Target, a bacterial nitroreductase domain-containing protein: MTVEAALANRRSVRDYTDKPLAVSQISQLLWAAQGITHKEERRPAPSAGALYPLEVHLIAGNVEGIKAGAYRYDPKSHSLSLSAAGDFRGKIAADALAQEWIAEASVILAFTGVASRMTPKYGVRSDRYITQESGHAAQNVLLQAVALGLGAVPVGAFRDDGLKRTLRLGEDEAPLYLVPVGYEKR

Starting binder, a nanobody (VHH): QVQLVESGGGSVQPGGSLRLSCVVSGYTSGIRSTGWFRQVPGKGLEWVSGIRTDRGRAYYADSVKGRFTISQDNAKNTVYLQMNSLKPEDTAMYYCAARRYIRESGSIIDYWGKGTQVTVSS

Predicted complex (target, then binder):
């Protein structure tokens, strides 16, 4: 699929089937968000000063070969580490202002930011840059989803304190964006 | 074009039970979920429970989980909320809501009932 085709076909999708995602599809979505694309550890989305304040979490619910759980993505090893076992899609949907359709997605990617990685260099500008970077990374996931035959949409409406508790984020890590992904119900 | 009519509200003592009903009528194509919200005067709407009408999968707010059960009877186009172990803090106006999903735009349209009052007091 060309970039032009992915851009033209991208739609906000909020209604999903029960079809599970494959591990290979999860691998591609995570790579598009924050994968390593170069021996000097560059990523598909740019980062100010190459500081990479973003963290990517996978909330897996309906994936062939991956148990339901909250996972953290490690770009260097291209791997997932389990943070908590269980299906957190319902709690995420509640944190996102009771948007039940979010819990019907096969997975939810969550972008968080660690401001302390940037504030020594960029000070008060750090929050703006981190937010911009989350938009770049989220858009890469949306386009990758189109190329994989999947539906996705970014979600910014949520209670920050709820998501911090659900994802077990430390004080220096803030939630920025959610991207539910699944097969579109046609 | 979609109409929602709630019933089953009333007054009960703490620890009591009530069963709310929501009859859904009109053009229901594209409705994917039906559920319940509640409101105490002077406060915002609180989501209580929802059911995916095509799959029967139920969702609950933490504040009611284990005490409330949502269910549906598709033959009667009705969604029920069984409320057990009621507490004074459950006192509110309860609204039925249905969500239609528009594939073309990805939009969600909410339809609301007029509400039914639940009062829990001694």
């Amino acid at each position: 699929m060309t970039v032009e085709a992915a851009l033209a076909n991208r739609r906000s999708v909020r209604d999903y089937t029960d079809k599970p995602l494959a591990v290979s599809q999860i691998s591609q979505l995570l790579w598009a968000a924050q994968g390593i694309t170069h021996k000097e550890e560059r990523r598909p989305a740019p980062s100010a000063g190459a500081l990479y304040p973003l963290e990517v979490h996978l909330i897996a619910g309906n994936v062939e070969g991956i148990k339901a759980g909250a996972y953290r993505y490690d770009p260097k090893s291209h791997s997932l580490s389990l943070s908590a076992a269980g299906d957190f899609r319902g709690k995420i949907a509640a944190d996102a202002l009771a948007q039940e359709w979010i819990a019907e997605a096969s997975v939810i990617l969550a972008f968080t930011g660690v401001a302390s990685r940037m504030t020594p260099k960029y000070g008060v500008r750090s929050d703006r840059y981190i937010t911009q970077e989350s938009g770049h990374a989220a858009q890469n996931v949306l386009l990758q989803a189109v190329a994989l035959g999947l539906g996705a949409v970014p979600v910014g409406a949520f209670r920050d304190d709820g998501l911090k508790r659900t994802l077990r984020l430390g004080e220096d890590e803030a939630p920025l964006y959610l991207v539910p992904v699944g097969y579109e119900k046609r | 074009q979609v109409q929602l009519v709630e019933s089953g509200g009333g007054s009960v003592q703490p620890g009591g039970s009530l069963r709310l009903s929501c009859v859904v009528s009109g053009y229901t194509s594209g409705i994917r979920s039906t559920g319940w919200f509640r409101q105490v005067p002077g406060k915002g709407l609180e989501w209580v429970s929802g059911i995916r009408t095509d799959r029967g999968r139920a969702y609950y707010a933490d504040s009611v989980k284990g005490r409330f059960t949502i269910s549906q009877d598709n033959a009667k186009n009705t969604v029920y909320l069984q409320m057990n172990s009621l507490k004074p803090e459950d006192t509110a106006m309860y609204y039925c809501a249905a969500r239609r999903y528009i594939r073309e735009s990805g939009s969600i349209i909410d339809y609301w009932g007029k509400g039914t009052q639940v009062t829990v007091s001694s």

The target site combines loop stretches around Arg14 to Asp18 and Glu184 to Arg186 with a helical patch bearing Glu100, Trp101 and Glu104. Residues are numbered sequentially along each chain, not by an antibody scheme. All structures and binding outcomes here are computed predictions, not measurements. Each candidate carries one binder mutation and is compared with the parent sequence, the best design up to that point.

## Candidate 1: p.Ser107Asp

Q: Ser107 in the binder's CDR3 only grazes target Arg14. Is the binder improved by p.Ser107Asp?

A: It appears not; predicted binding is about the same, and the parent sequence stays. Aspartate could in principle pair with arginine, but it too only grazes Arg14, probably lying too far out to use its charge.

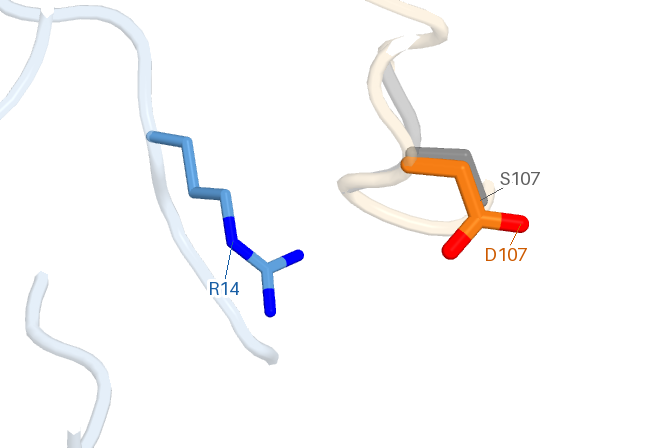
The p.Ser107Asp mutation beside target Arg14, with the old side chain gray, the new one orange and target residues blue. Each close-up shows one of several predicted models, with close polar atoms joined by dashes; some don't hold up in repeat predictions, and the text doesn't count them.

## Candidate 2: p.Gly50Asn

Q: Gly50 in CDR2 hardly reaches target Glu100. Does the p.Gly50Asn variant bind more tightly than the parent sequence?

A: Yes, it is predicted to, and the mutation is carried forward. Asn50 itself makes little contact, but its surroundings shift: binder Arg52 and Arg99 gain salt bridges to Glu100 and Tyr59 packs against it, while framework Trp47 loses its hold on it. The benefit may come from this rearrangement around the buried-in glutamate.

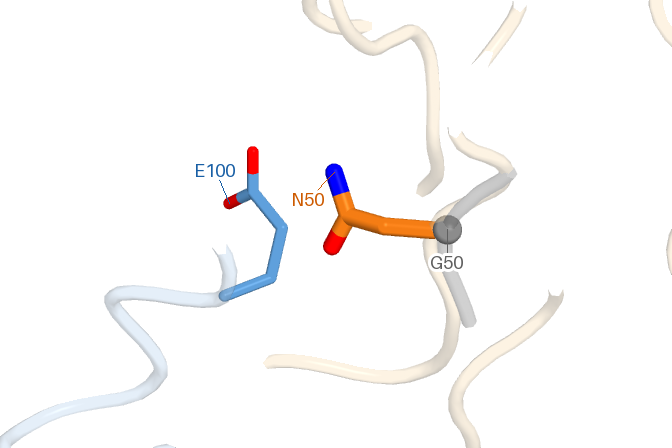
The p.Gly50Asn mutation with target Glu100.

## Candidate 3: p.Ser107Thr

Q: Binder Ser107 still sits at the fringe of target Arg14. What does p.Ser107Thr do to binding?

A: It leaves predicted binding essentially unchanged and is not kept. Threonine brushes Arg14 just as lightly, suggesting that this side chain contributes little.

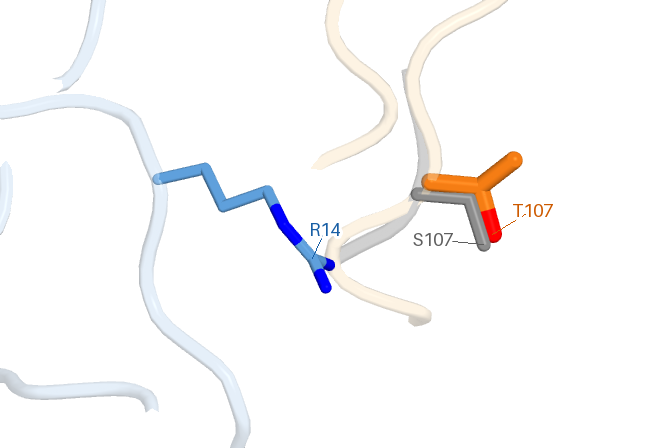
The p.Ser107Thr mutation with target Arg14.

## Candidate 4: p.Arg52Asn

Q: Arg52 in CDR2 forms salt bridges with target Asp15 and Glu100 and packs against Glu104. Does the p.Arg52Asn version improve on the parent sequence?

A: No, predicted binding declines sharply. Asn52 keeps only a faint contact with Glu104, and new packing of binder Asn50 on Glu100 does not compensate. A short, neutral side chain presumably cannot span these acidic residues or balance their charge.

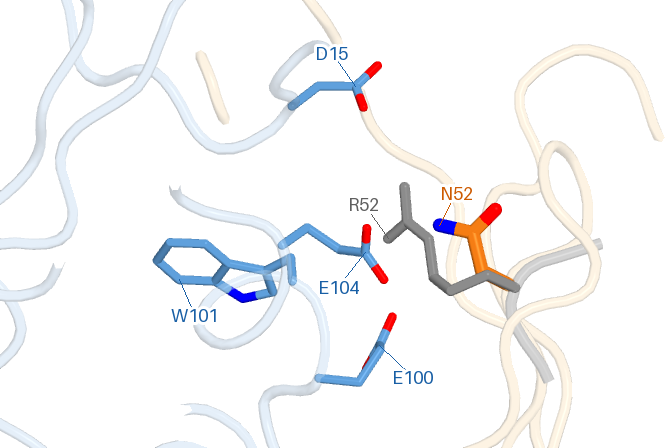
The p.Arg52Asn mutation with target Asp15, Glu100, Trp101 and Glu104.

## Candidate 5: p.Ile108Leu

Q: Ile108 in CDR3 rests against target Arg14 and Trp101. Is binding stronger or weaker with p.Ile108Leu?

A: Weaker, by prediction. Leucine packs against the same residues, but salt bridges from binder Arg52 to target Glu100 and from binder Arg55 to target Asp18 disappear. Its different branching may nudge the binder's seating, though the local contacts do not explain the loss.

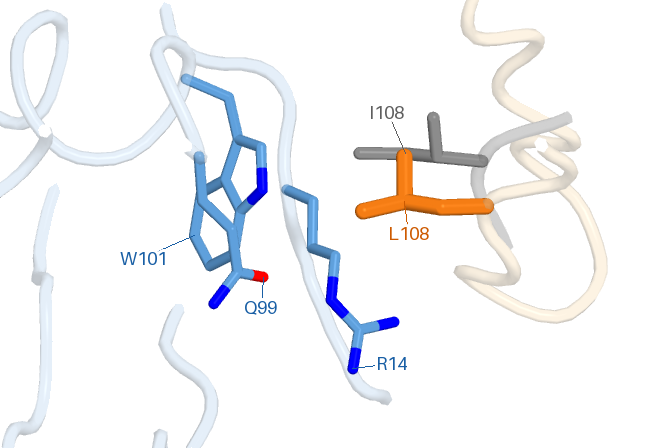
The p.Ile108Leu mutation with target Arg14, Gln99 and Trp101.

## Candidate 6: p.Tyr59Asp

Q: Tyr59 in CDR2 lies against target Gly90, Glu100 and Ala103 and hydrogen-bonds to Glu104. Does p.Tyr59Asp improve the binder?

A: It appears not; predicted binding worsens greatly. The variant has no reliable modelled pose, so its contacts are unknown. Removing a broad ring and placing a negative charge near glutamates are both plausible causes.

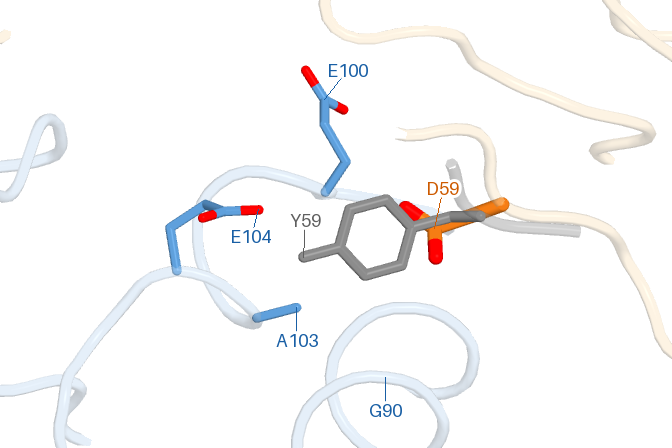
The p.Tyr59Asp mutation with target Gly90, Glu100, Ala103 and Glu104.

## Candidate 7: p.Arg103Ser

Q: Arg103 in CDR3 forms a salt bridge with target Glu184, hydrogen-bonds to the backbone of Lys185 and Arg186, and packs on Arg186. Does the p.Arg103Ser variant bind more tightly?

A: No, less tightly in the prediction. Serine only skims Glu184 and Lys185, and binder Arg52 loses its bridge to Glu100. Arginine's reach and charge probably help secure this edge of the site.

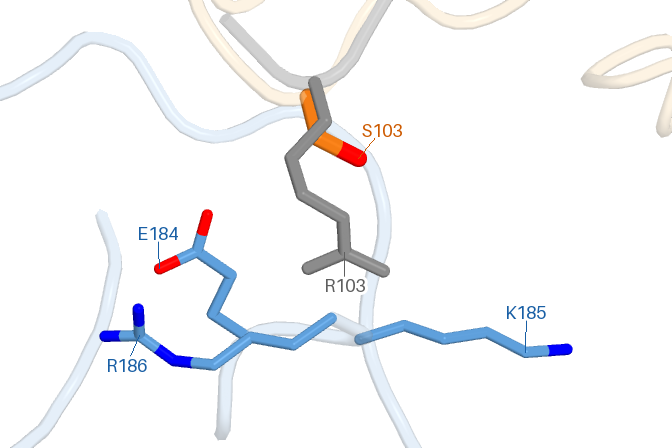
The p.Arg103Ser mutation with target Glu184, Lys185 and Arg186.

## Candidate 8: p.Ser33Lys

Q: Ser33 in CDR1 nestles against target Glu100 and hydrogen-bonds to it. How does p.Ser33Lys affect binding?

A: It severely impairs predicted binding, and no trustworthy pose emerges. Although lysine complements glutamate in charge, it is probably too long for a spot where a small hydroxyl side chain fits.

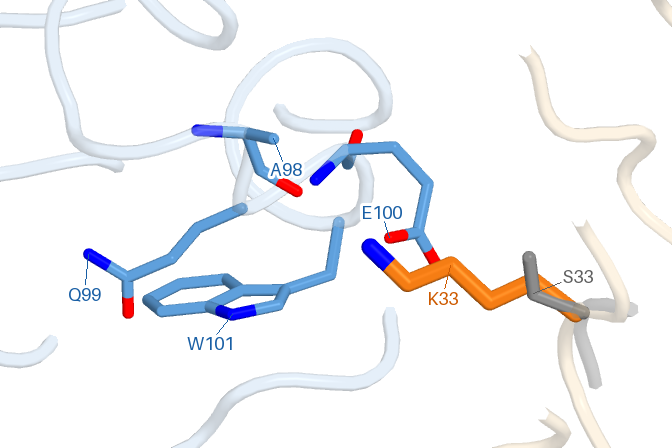
The p.Ser33Lys variant laid onto the parent sequence's pose, with target Ala98, Gln99, Glu100 and Trp101.

## Candidate 9: p.Ile108Tyr

Q: Binder Ile108 contacts target Arg14 and Trp101 through packing alone. Compared with the parent sequence, does the p.Ile108Tyr version bind better?

A: Yes, predicted binding improves greatly, and this becomes the parent sequence, with Asn50 retained. Tyr108 keeps the packing and adds a hydrogen bond to the Arg14 backbone, although binder Arg103 stops packing on Arg186. The ring likely lies well against arginine and tryptophan while carrying its hydroxyl within bonding distance.

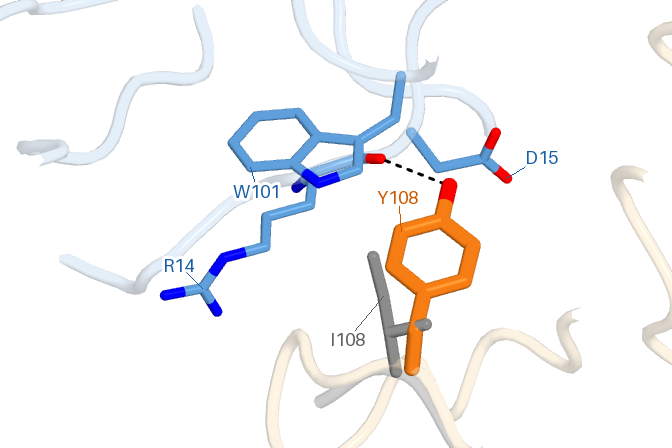
The p.Ile108Tyr mutation with target Arg14, Asp15 and Trp101.

## Candidate 10: p.Arg57Asn

Q: Arg57 in CDR2 forms salt bridges with target Asp18 and Glu104 and packs on the latter. Is p.Arg57Asn stronger or weaker?

A: Neither; predicted binding is about equal, so Arg57 stays. Asn57 hydrogen-bonds to Glu104, while binder Arg55 also loses its bridge to Asp18. These particular salt bridges may add little, or the hydrogen bond may offset their loss.

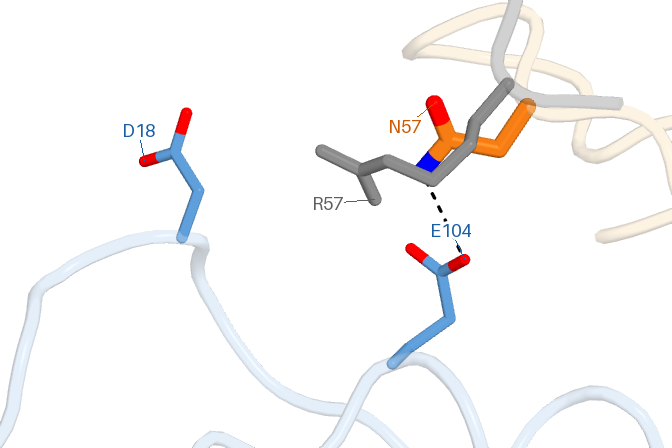
The p.Arg57Asn mutation with target Asp18 and Glu104.

## Candidate 11: p.Tyr108Phe

Q: Binder Tyr108 packs against target Arg14 and Trp101 and bonds to the Arg14 backbone. Is the binder improved by p.Tyr108Phe?

A: It appears not; predicted binding is far worse. Phenylalanine preserves the packing but not the hydrogen bond. Binder Arg99 also lets go of target Ala98 and its bridge to Glu100, and binder Trp47 leaves Ala94. Since only the hydroxyl is removed, that group seems central to tyrosine's advantage.

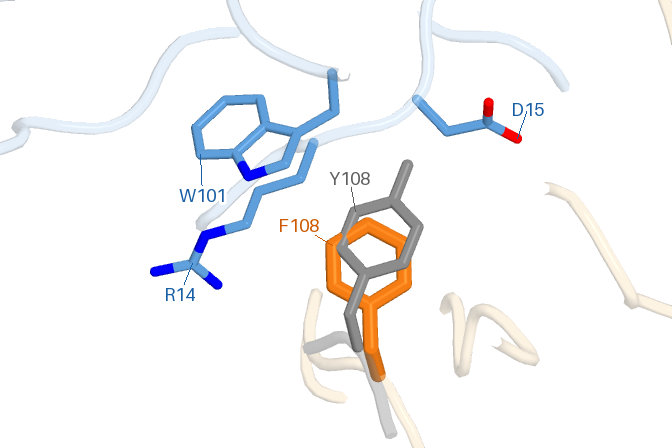
The p.Tyr108Phe mutation with target Arg14, Asp15 and Trp101.

## Candidate 12: p.Tyr108Thr

Q: With binder Tyr108 again lying against target Arg14 and Trp101, does the p.Tyr108Thr variant bind more tightly?

A: No, it is predicted to bind much less tightly. Threonine scarcely meets Arg14 and leaves Trp101. Binder Tyr101 picks up contacts with target Glu100 and Trp101, but binder Arg32, Arg52 and Tyr59 lose packing. A hydroxyl on so short a side chain apparently cannot stand in for tyrosine's.

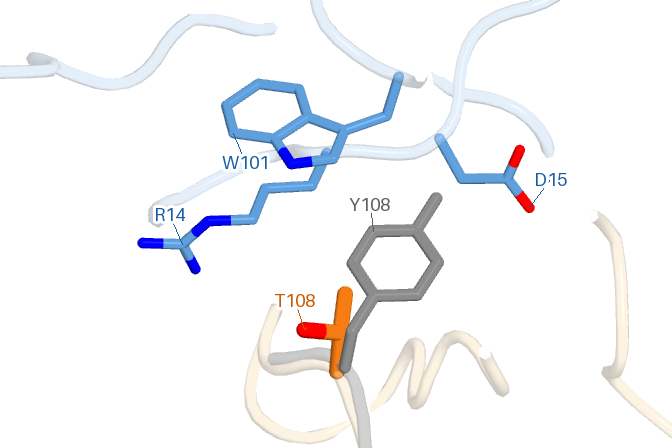
The p.Tyr108Thr mutation with target Arg14, Asp15 and Trp101.

## Candidate 13: p.Tyr108Glu

Q: Binder Tyr108 meets the positively charged target Arg14, along with Trp101. What does p.Tyr108Glu do to binding?

A: It strongly impairs predicted binding, leaving no dependable pose to inspect. Glutamate might pair with arginine, but it lacks the ring and a hydrogen-bond donor, and nearby target Asp15 may repel it.

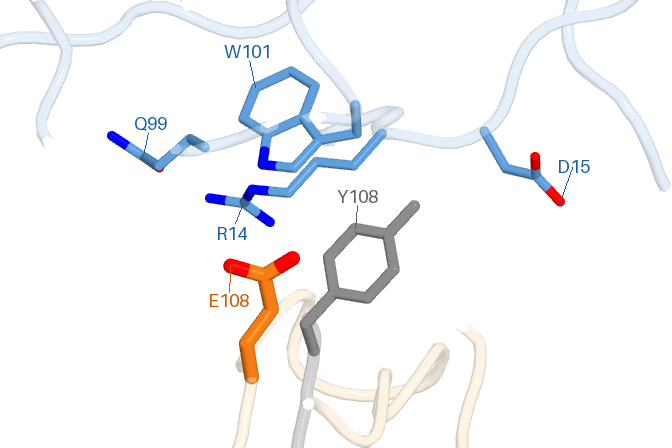
The p.Tyr108Glu mutation with target Arg14, Asp15, Gln99 and Trp101.

## Candidate 14: p.Ser33Gly

Q: Binder Ser33 hydrogen-bonds to target Glu100. Does the p.Ser33Gly version improve on the parent sequence?

A: No, predicted binding falls steeply. Glycine makes no lasting target contact, binder Arg52 loses its grip on Glu100, and binder Asp54 comes close to the like-charged target Asp15. Together with the lysine result, this suggests that the position needs a side chain both small and able to hydrogen-bond.

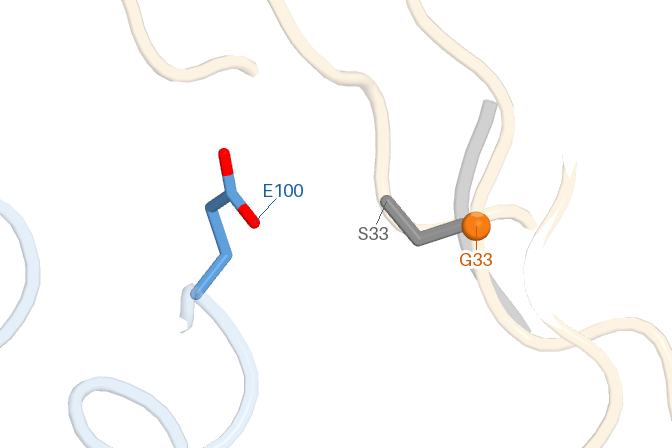
The p.Ser33Gly mutation with target Glu100.

## Candidate 15: p.Arg52Pro

Q: Binder Arg52 bridges target Asp15 and Glu100 and packs against Glu100 and Glu104. Is binding stronger or weaker with p.Arg52Pro?

A: Much weaker, as modelled. Proline makes only slight contact with Glu104, while binder Arg57 loses its bridge to Asp18 and approaches the like-charged target Arg89. As with asparagine, lost reach and charge are the likely cause; proline may also strain the loop.

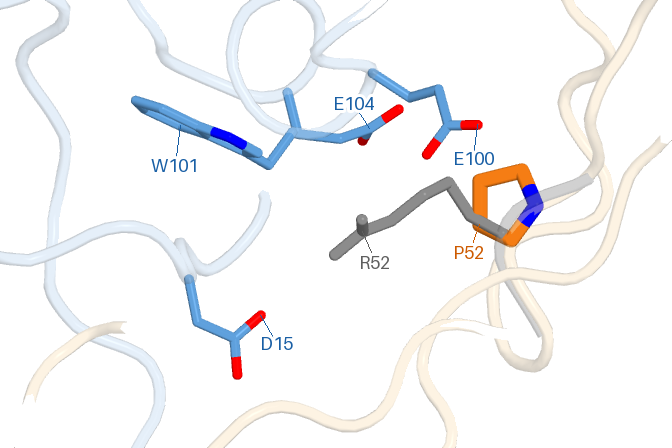
The p.Arg52Pro mutation with target Asp15, Glu100, Trp101 and Glu104.

## What the target wants

The best design is candidate 9, which combines p.Gly50Asn and p.Ile108Tyr. It has a confidently modelled interface and is predicted to bind far better than the starting nanobody.

Its sequence: QVQLVESGGGSVQPGGSLRLSCVVSGYTSGIRSTGWFRQVPGKGLEWVSNIRTDRGRAYYADSVKGRFTISQDNAKNTVYLQMNSLKPEDTAMYYCAARRYIRESGSYIDYWGKGTQVTVSS

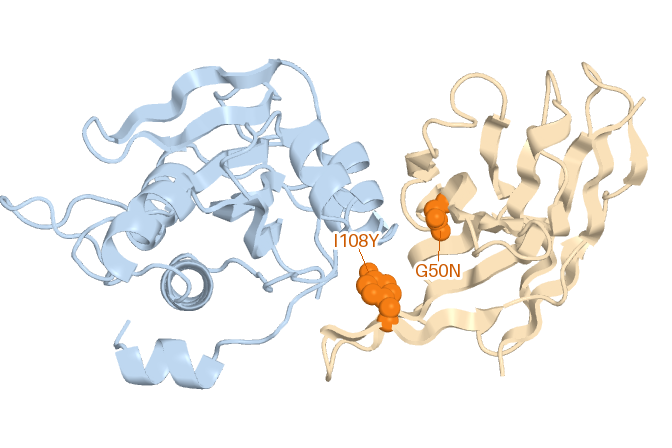
The whole final complex, with the target pale blue, the binder pale orange and side chains that differ from the start as orange spheres.

The predictions favor tyrosine at binder position 108, packing against target Arg14 and Trp101 and hydrogen-bonding to the Arg14 backbone. Neither a ring alone nor a hydroxyl alone substitutes for it.

Around target Asp15, Glu100 and Glu104, they favor a long, positive arginine at binder position 52, a small hydrogen-bonding serine at 33, an aromatic tyrosine at 59, and asparagine over glycine at 50. Arginine at 103 is preferred for reaching target Glu184. Positions 57 and 107 tolerate the polar replacements tried, without predicted gain.

The changes to avoid are shortening the arginines at 52 and 103, enlarging or removing the side chain at 33, and putting acidic residues at 59 or 108. An opposite charge nearby is not enough: in these models a side chain also appears to need the right size and reach.